# A nanobody against arsenate reductase

The starting design is a 113-residue nanobody (VHH) that sits against its target using all three CDRs and part of its framework. The target is a glutaredoxin-type arsenate reductase from a candidate bacterial phylum, and the sequence shown may be one domain of it. Nothing here is measured experimentally: structures and binding effects are all computational predictions.

Target sequence: MNTEFTLWHNPRCTKSRETLQILKDNNKNPIIREYLKDKPSESEIFNILELLKIDTNNKNEVLTIVRQKEKFWNSENIILSELSAKEIIEKLGEFPKGIQRPICIKNNTIAVIGRPPENILPLL

Starting nanobody: QVQLQESGGGLVQAGGSLRLSCAASGNISLRYVTGWYRQAPGKEREFVAAILGDGTLKYADSVKGRFTISRDNAKNTVYLQMNSLKPEDTAVYYCASLNIGYWGQGTQVTVSS

Backbone model:
């Protein structure tokens, strides 16, 4: 599918809703990827990391898309500091609520995290 | 820890010029999507300029023709050349690696009349 924009979206997240509003205000009609409803595969997560230009072998870069303050890490006995970059990516596949949102994808070639939401402005 | 460091700010008279630099340390590359934003006191942060991975340049309407963004990949540094400065350009200027959402601490630009 040749779509101009896709948004990895959580409707309960203010930053995600604000980013969607910026797209709408600029007459864009993004495909909405509700990654919490339709859990992404590891392959899909690797693809989003590649679009973000994150080195999947660099733990510090991978951690930029991890919601590290989520309480479920503790309740699942996952200590992010003890994991390799690859192990963190595997955990994001198991626990997609650990993935940072929103992620705005342009032309399936460039992605930007909308935190703050105005970070997507250069893509417009 | 990843750090972005802005430099080159200062006090300048209206009509003058400044060149801001943004240098990245660690494994962060400024080659993909790098932008400049600014924030005046009591105002929201606003987009100024960006350079995309394919070299595409984007500017806010308020700075077109006066500001030029450029990148030196060998130095992992992005520049903002600011010419014909006006008092309304007074703000803290921030660079950001937008693909991963990292921001610098900012550099003050003050344009006196």
């Amino acid at each position: 599918m040749n779509t101009e924009f896709t948004l990895w979206h959580n409707p309960r997240c203010t930053k995600s809703r604000e980013t969607l509003q910026i797209l709408k205000d600029n007459n864009k009609n993004p495909i909405i990827r509700e990654y919490l409803k339709d859990k992404p595969s590891e392959s899909e997560i690797f693809n989003i990391l590649e679009l973000l230009k994150i080195d999947t072998n660099n733990k510090n870069e991978v951690l930029t898309i991890v919601r590290q303050k989520e309480k479920f890490w503790n309740s699942e006995n996952i200590i992010l500091s003890e994991l390799s970059a690859k192990e963190i990516i595997e955990k994001l596949g198991e626990f997609p609520k650990g993935i940072q949102r929103p992620i705005c994808i342009k032309n399936n070639t460039i992605a930007v995290i909308g935190r703050p939401p105005e970070n997507i402005l250069p893509l417009l | 820890q990843v750090q972005l460091q802005e430099s080159g700010g200062g006090l300048v008279q209206a009509g003058g010029s400044l060149r801001l630099s943004c240098a990245a340390s660690g494994n962060i590359s400024l080659r993909y999507v790098t932008g400049w934003y600014r924030q005046a006191p009591g105002k929201e942060r606003e987009f100024v300029a960006a350079i995309l991975g394919d070299g595409t340049l984007k500017y806010a309407d308020s700075v077109k023709g006066r500001f030029t963004i450029s990148r030196d990949n060998a130095k992992n540094t992005v520049y903002l050349q600011m010419n014909s400065l006006k008092p309304e350009d007074t703000a803290v200027y921030y660079c950001a690696s937008l693909n991963i959402g990292y921001w610098g601490q900012g550099t003050q630009v003050t344009v006196s009349s």

Residues are numbered sequentially along each chain, without an antibody numbering scheme, and mutations always refer to the binder.

The binder's framework and CDR2 cover the target's C-terminal end. Framework Y37 lies against target E118 and hydrogen bonds to its backbone, while framework F47 touches target L121 and P122. In CDR2, A50 and L52 also meet target P122, and K58 hydrogen bonds to the backbone of target L124.

In CDR1, Y32 rests against target K53 and V33 against target V112. In CDR3, L98 touches target V112, N119 and P122, N99 hydrogen bonds to the backbone of target L52, I100 meets target I54, and Y102 meets target T64.

1. Variant Y32E has a predicted target affinity similar to that of the starting design. This CDR1 position touches target K53 whether it holds tyrosine or glutamate. An acid beside a lysine could form a salt bridge, but none appears in the model, so the contact seems to need no aromatic ring and to gain little from a negative charge. The mutation is not kept.

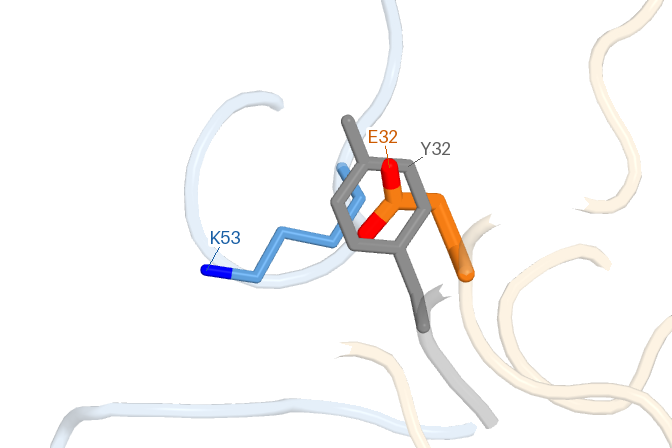
Y32E beside target K53, with the old side chain in gray, the new one in orange and target residues in blue. The close-ups each come from a single predicted structure, whose polar contacts are dashed; a bond that most other predictions lack is treated as absent in the text.

2. With N99G, the predicted interface is likely about as good as that of the starting design. This CDR3 position gives up its hydrogen bond to the backbone of target L52, and the glycine makes a backbone-to-backbone bond with target I113. Binder Y32 gains contact with target I110 and hydrogen bonds to the backbone at target L51 and A111, while binder V33 leaves target V112. The gains and losses appear to cancel, and N99 stays.

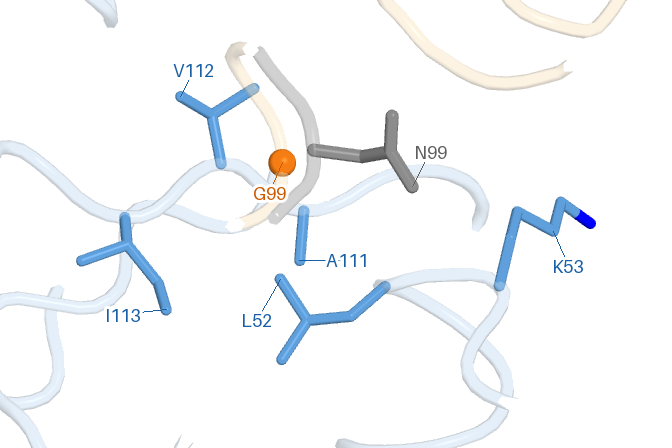
N99G with target L52, K53, A111, V112 and I113.

3. L98T in the binder is predicted to leave binding about as it is. The CDR3 leucine touches target V112, N119 and P122, and the smaller threonine retains only N119. It adds a backbone-to-backbone hydrogen bond with target I113, and binder Y32 adds one to the backbone of target K53. These bonds may make up for the lost nonpolar contact. The starting design remains the best so far.

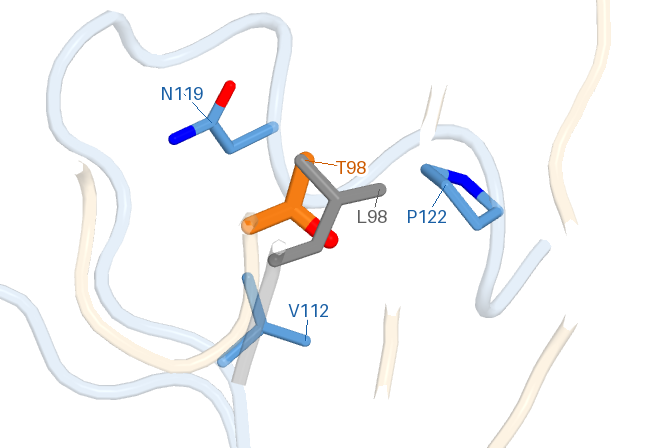
L98T with target V112, N119 and P122.

4. The modelled interaction between the target and the N99W variant suffers. The asparagine hydrogen bonds to the backbone of target L52, whereas with tryptophan the binder has no reliable placement from which to read contacts. Since glycine is tolerated here, a reasonable inference is that the large indole ring lacks room. The mutation is dropped.

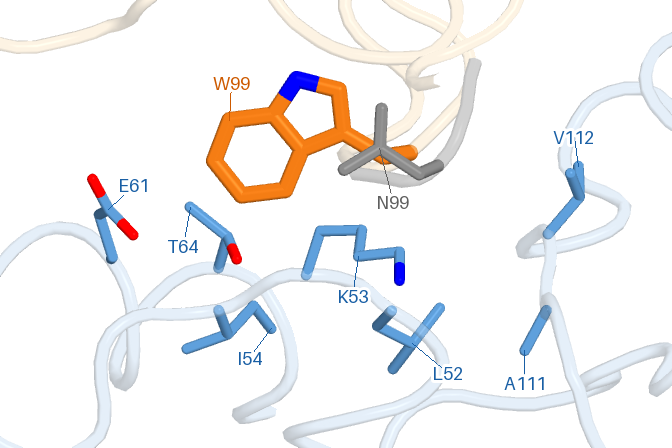
N99W with target residues including L52, K53, I54, A111 and V112.

5. I100K improves predicted affinity for the target. The CDR3 isoleucine makes a nonpolar contact with target I54. The lysine instead lies along target K53, hydrogen bonds to its backbone and forms a salt bridge with target E61, while binder V33 loses its contact with target V112. A long chain with a charged tip probably suits this spot because it can reach polar partners that isoleucine cannot use. I100K is carried forward as the best design so far.

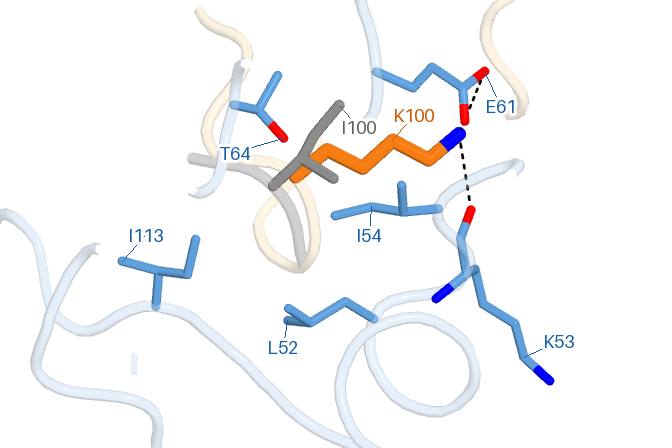
I100K with target residues including K53, I54 and E61.

6. Variant V33D has lower predicted target affinity than the best design so far. In CDR1, the valine now touches target I110, and the aspartate keeps that contact while adding a salt bridge to target K53. Binder N99 gains a hydrogen bond to the backbone of target A111, and binder W103 reaches target P116 and N119.

However, binder L98 comes away from target V112 and N119, and binder K58 loses its bond to the backbone of target L124. In this background those losses seem to outweigh the new charge pair, and the mutation is not kept.

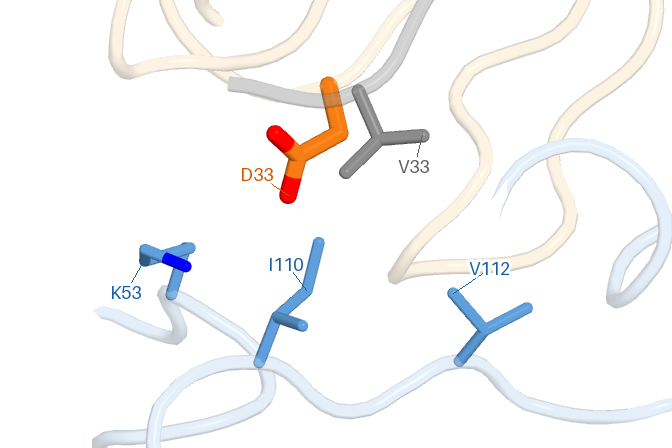
V33D with target K53, I110 and V112.

7. With N99D, the predicted interface is likely worse than that of the best design so far. The model no longer settles on a dependable arrangement of the two proteins. Aspartate is nearly the same size as asparagine, so bulk cannot be the whole story at this position. It carries a negative charge and lacks the amide that can donate a hydrogen bond, which may make it a poor neighbor for the backbone of target L52. N99 stays.

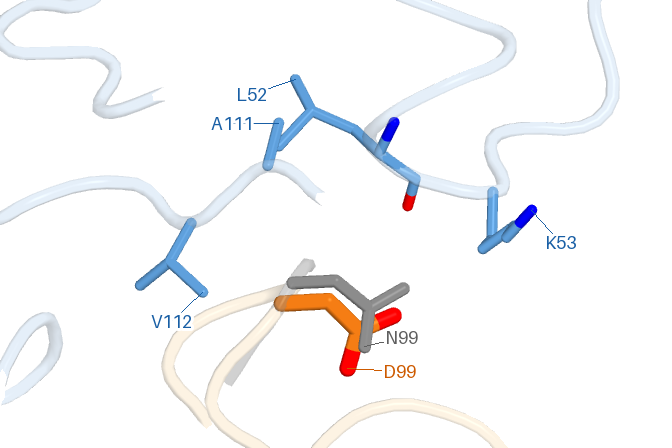
N99D with target L52, K53, A111 and V112.

8. N99I in the binder is predicted to weaken binding sharply. The complex again becomes too uncertain for its contacts to be read. Isoleucine branches close to the main chain and has no polar group to offer the backbone of target L52. Glycine also lacks that group yet is tolerated, so the likely problem is adding bulk without supplying the bond. The mutation is dropped.

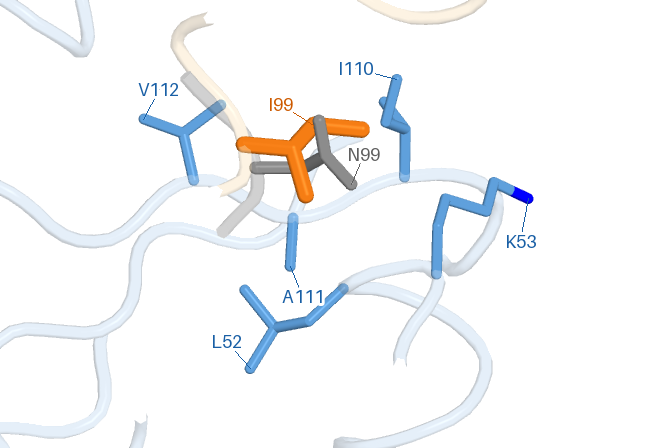
N99I with target L52, K53, I110, A111 and V112.

9. The modelled interaction between the target and the L52F variant suffers. Binder L52, in CDR2, only grazes target P122, while the phenylalanine rests against both target P122 and L123. Binder E44 also comes close to target E118, putting two negative charges together. That repulsion may contribute, but the contacts do not clearly explain why broader nonpolar contact fares worse. The leucine is retained.

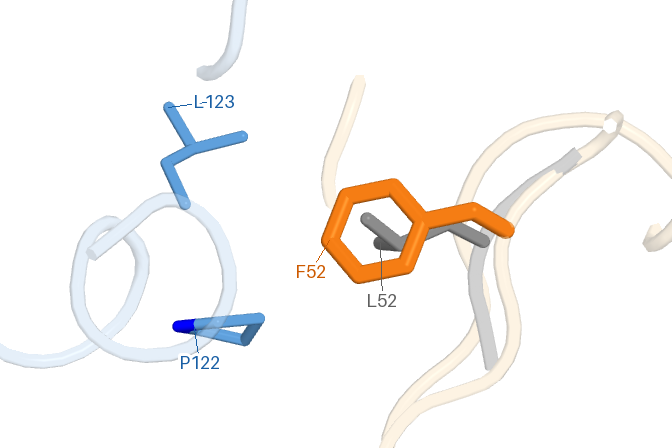
L52F with target P122 and L123.

10. Y32K greatly weakens predicted affinity for the target. The tyrosine rests against target K53, and with lysine in its place no trustworthy binding pose emerges. Neutral tyrosine and negative glutamate are both accepted here, which suggests that the trouble is a positive charge beside the target's own lysine. The mutation is dropped.

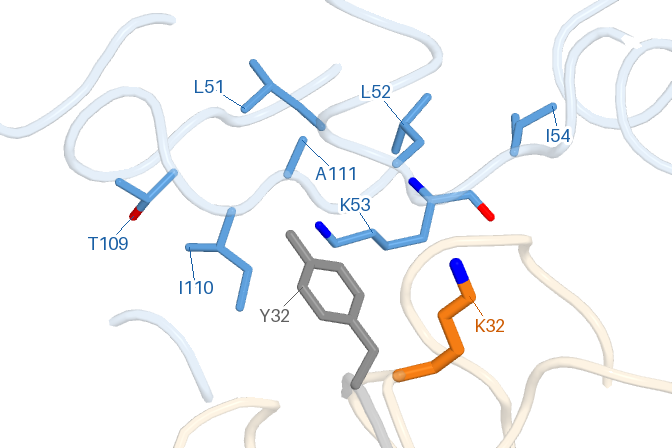
Y32K laid onto the earlier design's pose, with target residues including L52, K53, I54 and I110.

11. Variant D54E has higher predicted target affinity than the best design so far. The mutation lengthens a CDR2 side chain by one carbon and keeps its charge. Neither residue makes a lasting contact with the target, so the contacts do not explain the gain, although an indirect effect on the loop is possible. It is carried forward, giving D54E/I100K.

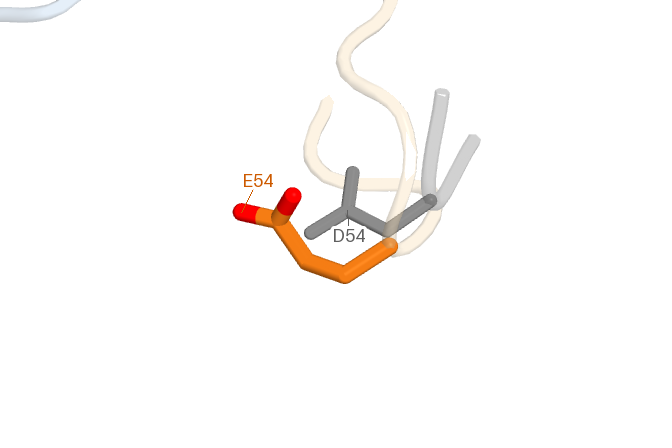
D54E, with no target residue close enough to be drawn.

12. With V33D, now added to D54E/I100K, the predicted interface is likely better than that of the best design so far. The valine touches target I110 and P122, and the aspartate keeps I110 and forms a salt bridge with target K53. This time the binder shifts on the target and brings more of CDR1 into play. The backbones of binder G26 and N27 hydrogen bond to target N60 and N58 respectively, and binder I28 settles against target N60. Binder K58 and L98 lose their hold on target P122, and K58 also loses its bond to the backbone of target L124.

The same salt bridge accompanies a worse prediction in variant 6, so the gain probably depends on the shifted pose and its added CDR1 contacts. The two backgrounds differ only by D54E. V33D is carried forward.

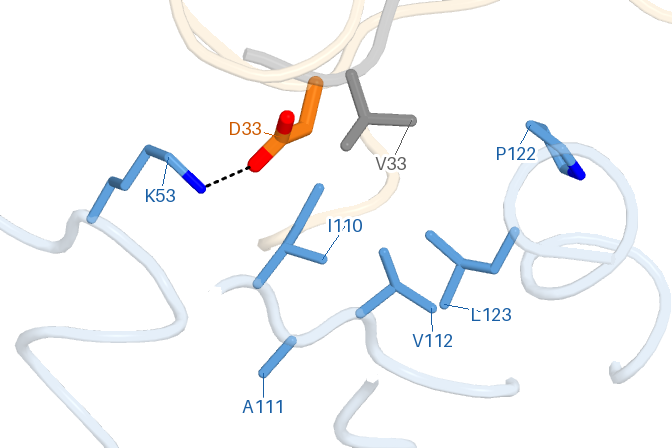
V33D with target residues including K53, I110 and P122.

13. K58E in the binder is predicted to weaken binding substantially. Lysine and glutamate alike make only marginal contact with target P122 from this CDR2 position. The informative changes lie elsewhere: binder D33 loses its salt bridge with target K53, while binder Y37 gains a hydrogen bond to the backbone of target N119. The charge reversal may disturb how the binder sits, at the cost of that bridge. K58 stays.

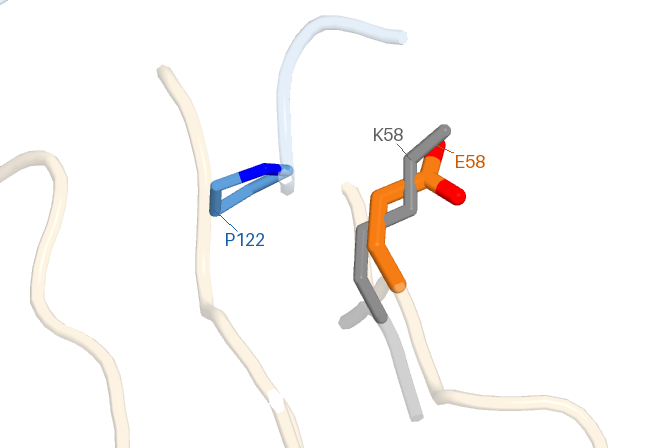
K58E beside target P122.

14. The modelled interaction between the target and the T34V variant is essentially unaffected. The mutation replaces a hydroxyl with a methyl group in CDR1 and leaves the side chain's shape much the same. Neither residue is in steady contact with the target, which fits the neutral result. It is not kept.

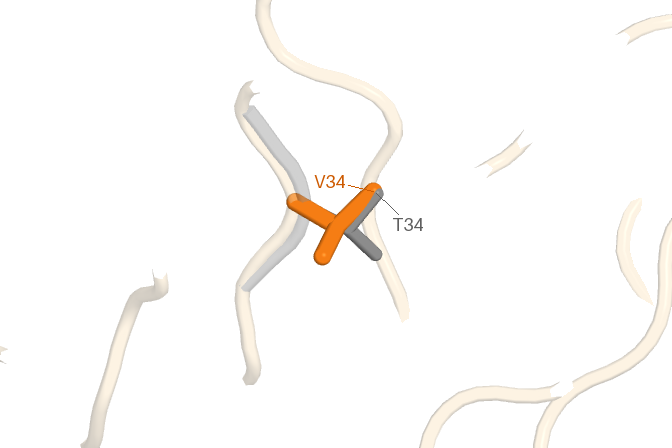
T34V, with no target residue near enough to be shown.

15. G55N improves predicted affinity for the target. Neither the glycine nor the asparagine engages the target consistently, so the contacts offer no explanation. Asparagine can adopt some of the backbone angles typical of glycine while being less flexible, and it might steady CDR2, but that is conjecture. The mutation is carried forward, giving V33D/D54E/G55N/I100K.

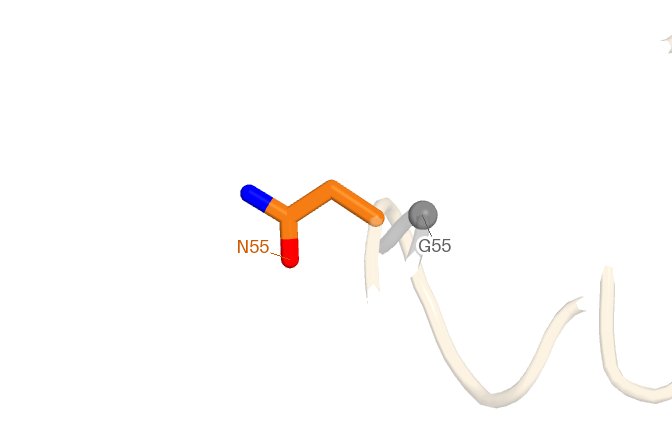
G55N, with no target residue within drawing range.

16. Variant L98Y has much lower predicted target affinity than the best design so far. The leucine touches target V112 and N119 and makes a backbone-to-backbone hydrogen bond with target I113. The tyrosine keeps all of these and adds target P122, but the framework contacts rearrange. Binder Y37 loses both its hydrogen bond and its packing with target E118 and meets target P116 instead, while binder R45 moves against E118 and forms a salt bridge.

Because the smaller threonine is tolerated at position 98, the ring probably crowds this part of the interface and displaces Y37, a loss the new contacts do not appear to repay. The mutation is dropped.

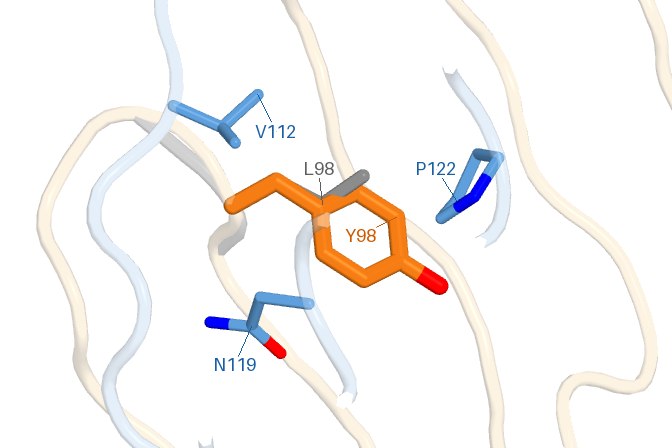
L98Y with target V112, N119 and P122.

17. With N99E, the predicted interface is likely far worse than that of the best design so far. The asparagine both touches target L52 and hydrogen bonds to its backbone, and the glutamate variant cannot be placed on the target with any confidence. Glutamate combines the negative charge of aspartate with extra length, and the other variants at this position suggest that both are unwelcome. N99 stays.

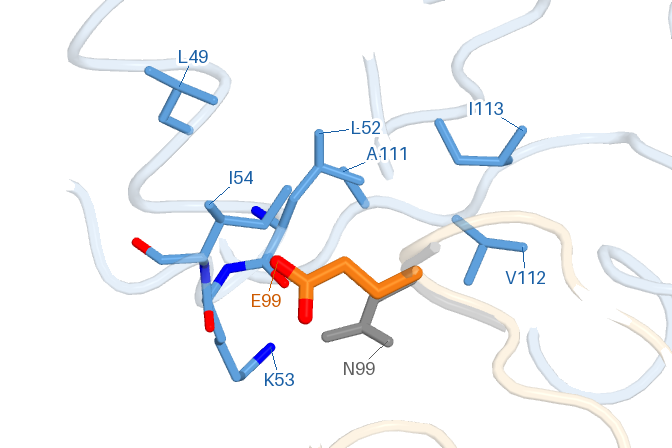
N99E laid onto the earlier design's pose, with target residues including L52, K53, I54, V112 and I113.

The best design overall is V33D/D54E/G55N/I100K. Its predicted binding is far better than that of the starting design, and its interface is modelled with confidence.

Final nanobody: QVQLQESGGGLVQAGGSLRLSCAASGNISLRYDTGWYRQAPGKEREFVAAILGENTLKYADSVKGRFTISRDNAKNTVYLQMNSLKPEDTAVYYCASLNKGYWGQGTQVTVSS

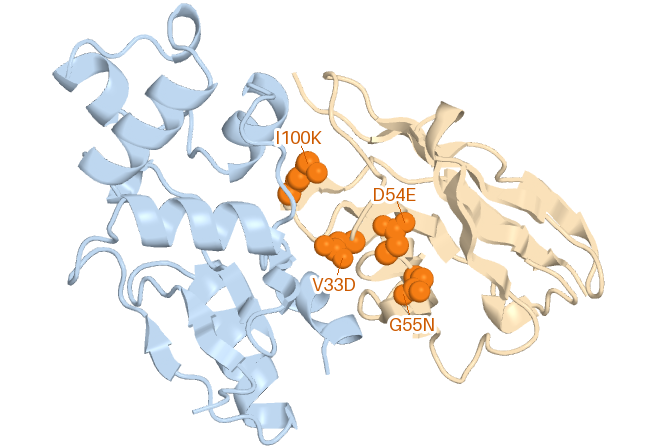
The whole final complex, with the target in pale blue, the binder in pale orange and the side chains that differ from the start as orange spheres.

Against this target, the predictions favor charges matched to target K53 and E61. A lysine at binder position 100 pairs with E61. An aspartate at 33 pairs with K53, but helps only in the shifted pose, where binder residues 26 to 29 run along target N58, N60 and E61. Position 32 accepts tyrosine or glutamate, and lysine is best avoided there.

In CDR3, the predictions favor asparagine at 99 for its bond to the backbone of target L52. Glycine is tolerated, while the bulky and acidic replacements all lose a dependable pose. Position 98, by target V112, I113 and N119, takes leucine or threonine but not the larger tyrosine.

At the target's C-terminal end, the favored design keeps binder Y37 against target E118 and the nonpolar binder residues F47, A50 and L52 around target P122, though of these only L52 is varied. Phenylalanine at 52 and glutamate at 58 are both disfavored. Binder E54 and N55 improve the predictions without steady target contact. Throughout, an added contact or salt bridge is worth judging by what the rest of the modelled interface gives up for it.